Scientist: A tryptophan on a helix of QslA, the LasR-specific antiactivator from Pseudomonas, meets both helices of our 63-residue minibinder.

The target sequence is: MTNSNNLIVLPSNTHPVEIPAADGQPGLTLTWPIPTQPAADQGILLAESWLAGEADGYLWTRLVHGRIEHMDNWRRMAFEIGFLTRLQQRLGRMPE

The starting binder is: DALYRIKEHAFEGIIKALQRLLARQPDPNSPKAKQLRQDLAGAKAHLKAVRETIKEMEKAAQQ

This is the structural model for those sequences.
Amino acid sequence: MTNSNNLIVLPSNTHPVEIPAADGQPGLTLTWPIPTQPAADQGILLAESWLAGEADGYLWTRLVHGRIEHMDNWRRMAFEIGFLTRLQQRLGRMPE
Amino acid sequence: DALYRIKEHAFEGIIKALQRLLARQPDPNSPKAKQLRQDLAGAKAHLKAVRETIKEMEKAAQQ
Repeated sequence: MTNSNNLIVLPSNTHPVEIPAADGQPGLTLTWPIPTQPAADQGILLAESWLAGEADGYLWTRLVHGRIEHMDNWRRMAFEIGFLTRLQQRLGRMPE
Repeated sequence: DALYRIKEHAFEGIIKALQRLLARQPDPNSPKAKQLRQDLAGAKAHLKAVRETIKEMEKAAQQ
């Protein structure tokens, strides 16, 4: 339940980022001090690219390489969270 | 702080998933199985680094 006066006094983390549900695994919604949805989306796409086998290489090199394209700490973190969450969603669906 | 705990949870789940994928490989010496072992080792290293960061943040907060 949001505060009735939120138009005047906003919390520092007011910009939502949604990582959609996938493969029956729940999504994630976070709030950030700045708009970071495009960075999170790029992380999701990079994870999907690795999962699809579109590019060779080790998983974690992709995370590091993609991360450096975002120059501020908030966008870098959102990118990482998008990447890691999508991997967890897709990999977590695997049969035991 | 909260974001690092989200990363910790994600790496824990990824490690379990990679272990399952590796166990399901029909040939443990295949190039895919070798890649999965390397990815698993990297995930464990990342998790260790995240936990050390959380520990340092908690220590700093106590000062």

Colleague: That is target Trp60. The binder's first helix lies along a largely hydrophobic surface beside it, and the second reaches the neighboring loop. Every structure and binding effect we discuss is computed, not measured.

Scientist: We begin on the binder's first helix with tyrosine 4 to histidine and isoleucine 14 to aspartate. Tyr4 touches target Met77, while Ile14 sits among target Trp60, Leu84, Leu87 and Gln88. Does the pair impair binding?

Colleague: Yes, predicted binding is impaired, so the start remains the running best. No reliable pose emerges. Burying a charge among hydrophobic side chains is a likely cost, though neither replacement is isolated.

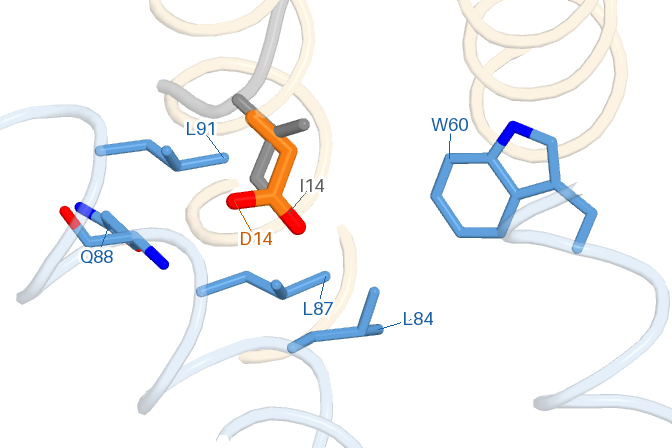
Isoleucine 14 to aspartate, with the old side chain gray, the new one orange, and target residues including Trp60, Leu84 and Leu87 blue. Only one of the repeated predictions is pictured each time, with dashes for its possible hydrogen bonds; the text goes by what most predictions agree on, which may be fewer bonds.

Scientist: Next is aspartate 39 to glutamate, on the second helix. Asp39 touches target Leu59 and hydrogen-bonds to its backbone, while its own backbone bonds to Trp60. How does this variant rank?

Colleague: Above the running best in predicted binding, so it is carried forward. Glu39 keeps those contacts and also rests against Trp60. Its extra methylene probably adds packing without sacrificing the hydrogen bonds.

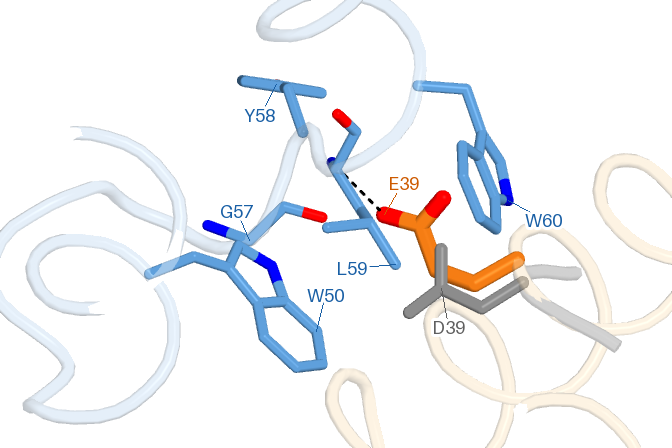
Aspartate 39 to glutamate, beside target Tyr58, Leu59 and Trp60.

Scientist: Take alanine 17 to phenylalanine with glutamine 35 to leucine. Ala17, on the first helix, touches target Leu91; Gln35, on the second, hydrogen-bonds to the backbone of target Gly57. True or false: this binds less tightly?

Colleague: True, far less tightly in the prediction, and its placement is uncertain. The ring may crowd Leu91, and leucine's side chain cannot make the hydrogen bond. Either could be responsible.

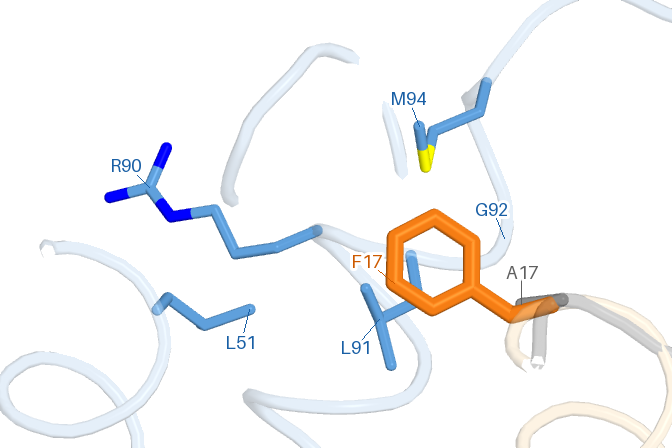
Alanine 17 to phenylalanine, laid onto the earlier pose near target Leu91 and Met94.

Scientist: This step combines alanine 10 to glutamate, phenylalanine 11 to serine and alanine 43 to leucine. Ala10 touches target Leu84, Ala43 touches target Trp60 from the second helix, and Phe11 touches both. Is binding impaired?

Colleague: Yes, modelled binding is weaker. Glu10 meets target Leu84, Thr85 and Gln88, hydrogen-bonding to Thr85, but Ser11 and Leu43 only graze Leu84. Binder Ile14 loses Trp60, Glu39 loses its backbone bond to it, and Ile6 loses target Ile81. I suspect the disruption around Trp60 outweighs the new bond.

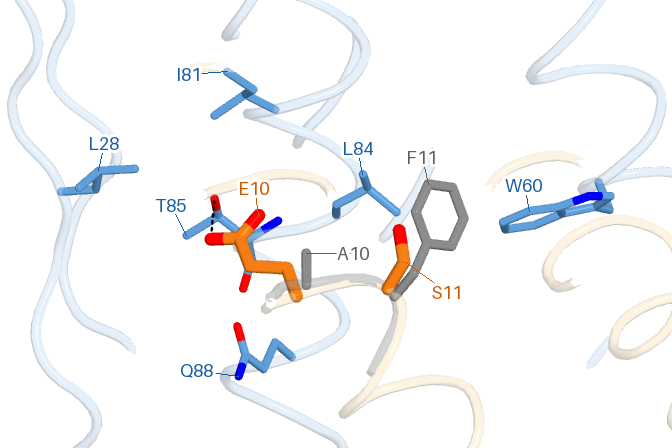
Alanine 10 to glutamate and phenylalanine 11 to serine, with target Trp60, Leu84 and Thr85.

Scientist: Now arginine 20 to leucine and glycine 42 to tyrosine. Arg20 brushes target Leu91, Gly92, Met94 and Glu96, and Gly42 just reaches Trp60. Where does this rank?

Colleague: Far below the running best in predicted binding, with no dependable pose. Tyrosine may not fit so close to Trp60, and leucine removes a positive charge near Glu96, but their effects cannot be separated.

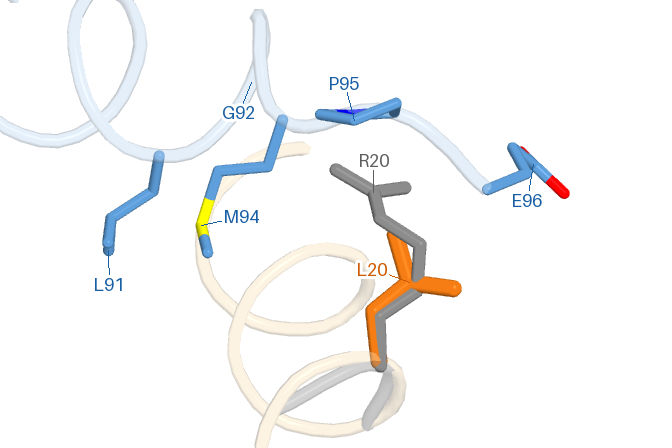
Arginine 20 to leucine, overlaid on the earlier pose near target Leu91, Met94 and Glu96.

Scientist: Consider isoleucine 14 to tyrosine alone, where Ile14 nestles against target Trp60, Leu84, Leu87 and Gln88. True or false: binding weakens?

Colleague: True, it is predicted to weaken greatly. The binder cannot be placed with confidence. A long ring with a polar hydroxyl probably fits this hydrophobic hollow poorly.

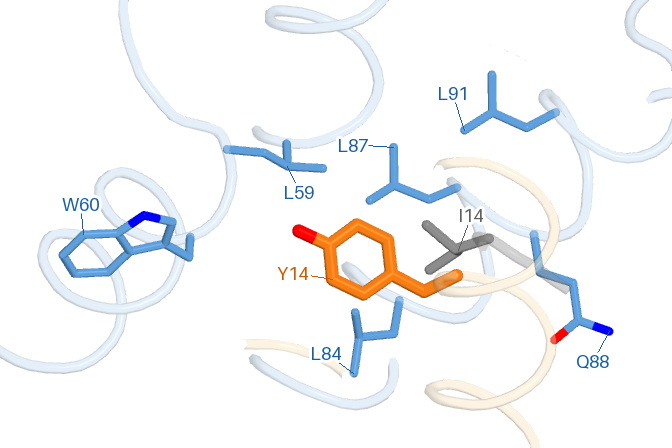
Isoleucine 14 to tyrosine, among target Trp60, Leu84, Leu87 and Gln88.

Scientist: Does isoleucine 14 to tryptophan, in that same hollow, impair binding?

Colleague: Yes, computed binding is severely impaired, again without a trustworthy pose. Since aspartate, tyrosine and tryptophan all appear in poorer variants, I infer that this position needs both hydrophobicity and a compact shape.

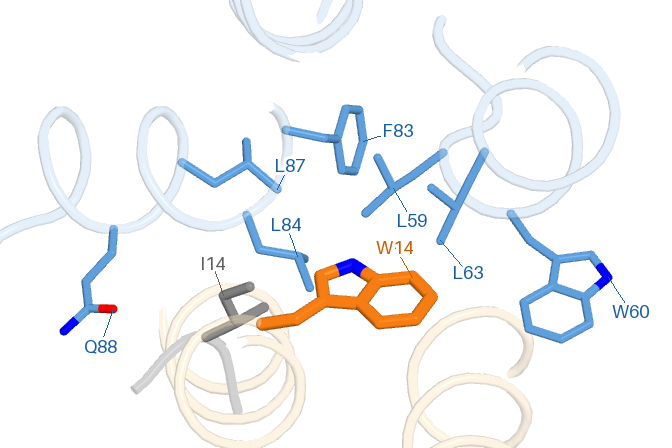
Isoleucine 14 to tryptophan, among target Trp60, Leu63, Leu84 and Leu87.

Scientist: How does alanine 17 to lysine with glutamine 35 to glutamate rank? The old residues contact target Leu91 and Gly57, respectively.

Colleague: Far below the running best in modelled binding, and the arrangement is unresolved. Lysine may be too long and charged beside Leu91, while glutamate lacks the amide that can donate a hydrogen bond to a backbone carbonyl.

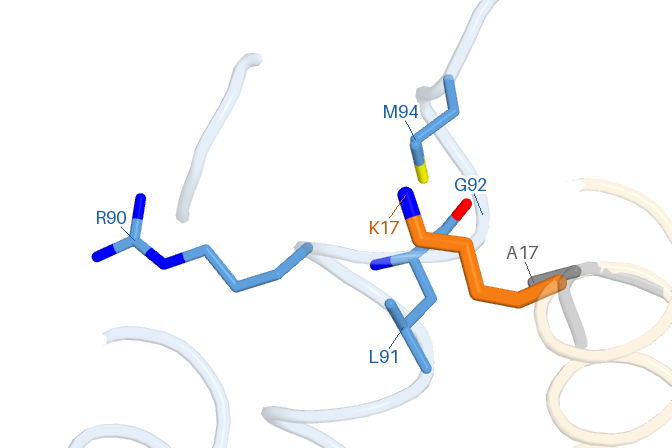
Alanine 17 to lysine, placed on the earlier pose near target Arg90, Leu91 and Met94.

Scientist: Near the binder's amino terminus comes leucine 3 to isoleucine. Leu3 lies against target Trp32, Trp74 and Met77. True or false: the variant binds less tightly?

Colleague: False; predicted binding is roughly equal, and the running best keeps leucine. Ile3 trades Trp74 for target Ile81, and binder Lys7 loses Met77. This patch seems to tolerate different hydrophobic shapes.

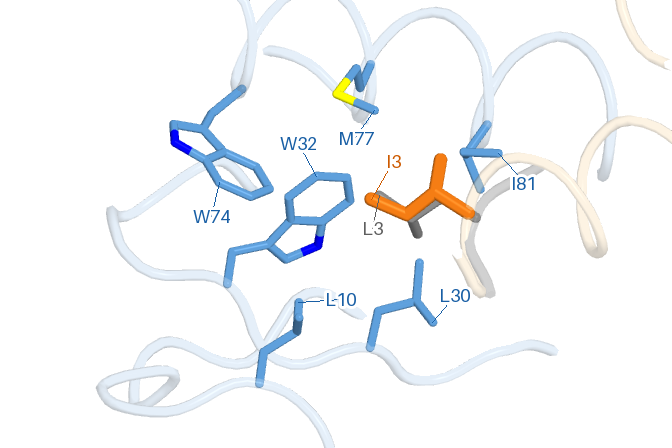
Leucine 3 to isoleucine, with target Trp32, Trp74, Met77 and Ile81.

Scientist: Next come leucine 3 to proline, glycine 13 to glutamine and glutamate 39 to tyrosine. Leu3 occupies that patch, Gly13 has no consistent target contact, and Glu39 engages target Leu59 and Trp60. Do these impair binding?

Colleague: No, they improve predicted binding, and all three are kept. Pro3 retains target Trp32 and Met77, and Gln13 reaches Gln88. Tyr39 lies against target Trp50 and Leu59, keeping the backbone bond to Trp60 but losing the bond to Leu59. Proline is often tolerated in a helix's first turn, and glutamine favors helices more than glycine does, but no single replacement can take the credit.

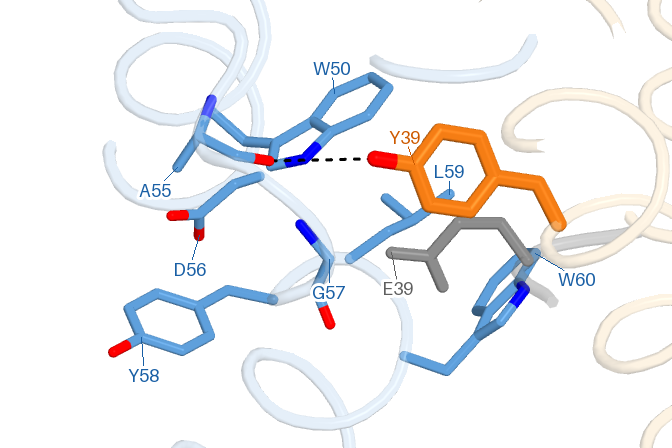
Glutamate 39 to tyrosine, beside target Trp50, Leu59 and Trp60.

Scientist: What about alanine 17 to phenylalanine by itself? Ala17 still touches target Leu91. Where does that rank?

Colleague: Far below the running best in predicted binding, with no reliable placement. Phenylalanine is thus damaging even with binder Gln35 intact, probably because the helix passes too close to the target to admit a ring.

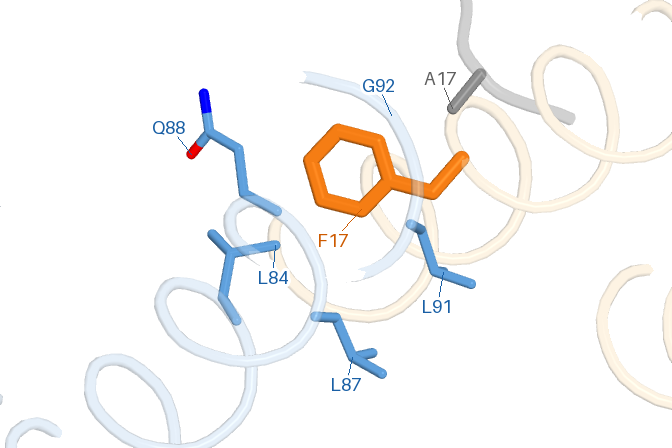
Alanine 17 to phenylalanine, near target Leu87, Gln88 and Leu91.

Scientist: Take alanine 43 to glycine, removing a methyl group where the binder rests on target Trp60. True or false: it binds less tightly?

Colleague: False; it is expected to bind more tightly and becomes the running best. Gly43 only skims Trp60, so the contacts alone do not explain the gain. Perhaps the indole ring benefits from extra room.

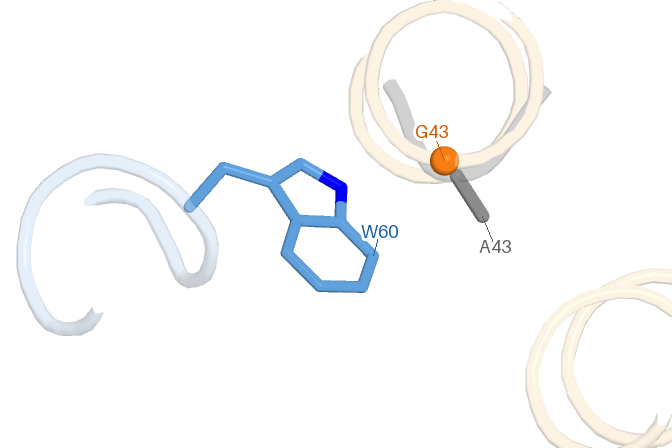
Alanine 43 to glycine, beside target Trp60.

Scientist: This step joins phenylalanine 11 to leucine, glycine 43 to alanine and histidine 46 to methionine. Phe11 contacts target Trp60, Leu63 and Leu84; His46 leans on Trp60, and Gly43 skims it. Does binding suffer?

Colleague: Yes, computed binding is impaired. Ala43 and Met46 both touch Trp60, but Leu11 keeps only Leu84. Restoring alanine reverses the previous step and plausibly contributes, though the others may too.

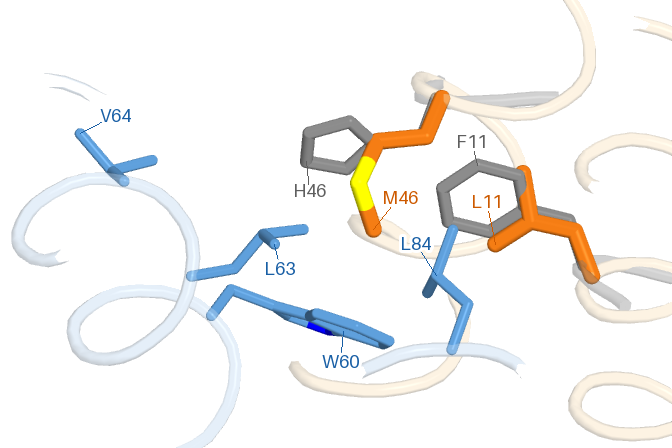
Phenylalanine 11 to leucine and histidine 46 to methionine, with target Trp60, Leu63 and Leu84.

Scientist: Now alanine 17 to glycine with tyrosine 39 to glutamate. Ala17 touches target Leu91. Tyr39 contacts target Trp50, Tyr58 and Leu59 and hydrogen-bonds with Gly57 and Trp60. How does the pair rank?

Colleague: Above the running best in predicted binding, so both are adopted. Gly17 lightly brushes target Leu91 and Met94. Glu39 lies against Tyr58, Leu59 and Trp60, bonding to the backbones of the latter two. Target Gln88 now meets binder Ala10 instead of Ile14. Glycine may let the helix settle, and a carboxylate suits backbone amides, but glutamate and tyrosine are never compared alone.

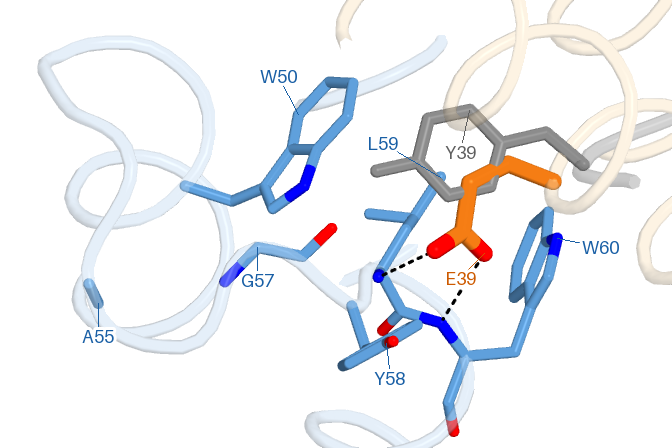
Tyrosine 39 to glutamate, beside target Trp50, Tyr58, Leu59 and Trp60.

Scientist: Consider phenylalanine 11 to leucine alone. Phe11 now touches target Trp60 and Leu84. True or false: binding weakens?

Colleague: False; modelled binding is about equal, and phenylalanine stays. Leu11 keeps both contacts, although binder His46 loses Trp60. An aromatic ring seems dispensable here, at least in this background.

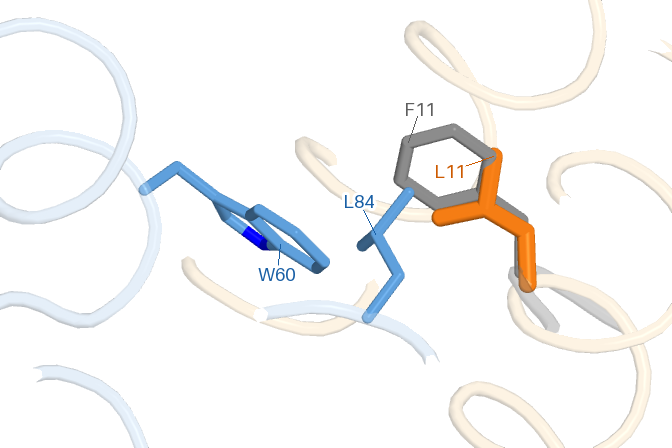
Phenylalanine 11 to leucine, with target Trp60 and Leu84.

Scientist: Does glutamine 38 to valine impair binding? Gln38, on the second helix, makes only glancing contact with target Tyr58.

Colleague: No; predicted binding is left intact, and the running best is unchanged. Val38 has no persistent target contact, suggesting that this position contributes little.

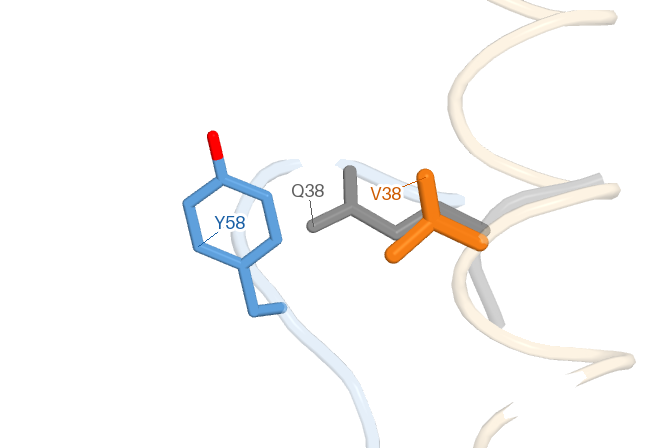
Glutamine 38 to valine, near target Tyr58.

Scientist: Which design ranks best overall?

Colleague: The one carrying Pro3, Gln13, Gly17, Glu39 and Gly43. Its predicted binding is far better than the start's, and its interface is confidently modelled.

Its sequence is: DAPYRIKEHAFEQIIKGLQRLLARQPDPNSPKAKQLRQELAGGKAHLKAVRETIKEMEKAAQQ

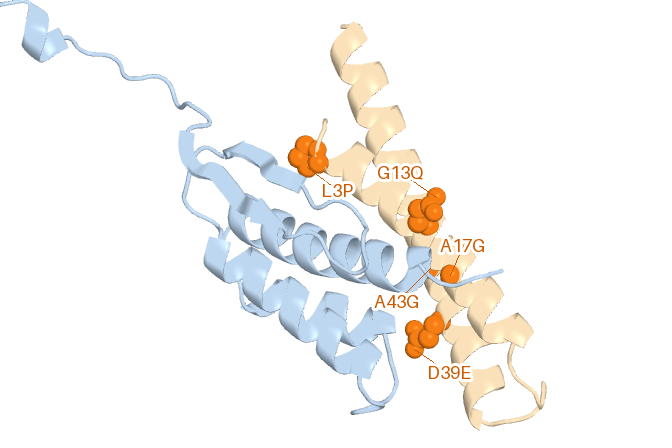
The whole final complex, with the target pale blue, the binder pale orange and side chains that differ from the start as orange spheres.

Scientist: So what does this target want from a binder?

Colleague: The predictions favor a hydrophobic center against target Trp60 and Leu84, with compact isoleucine at binder position 14 and phenylalanine or leucine at 11. They favor very small residues where the helices approach the target: glycine at 43, and glycine or alanine at 17. At 39, glutamate outranks aspartate and bonds to the target backbone, though tyrosine also appears in an improved design. Binder Gln35 supplies another backbone bond nearby.

Toward the edges, binder position 3 accepts several nonpolar shapes, and 38 accepts valine. Binder Lys7 forms a modelled salt bridge with target Glu80, whose value is untested. The predictions argue most clearly against large rings at 14 and 17. Less certainly, because those replacements come with others, they disfavor charge at either position, bulk at 42 or 43, serine at 11, and losing the amide at 35.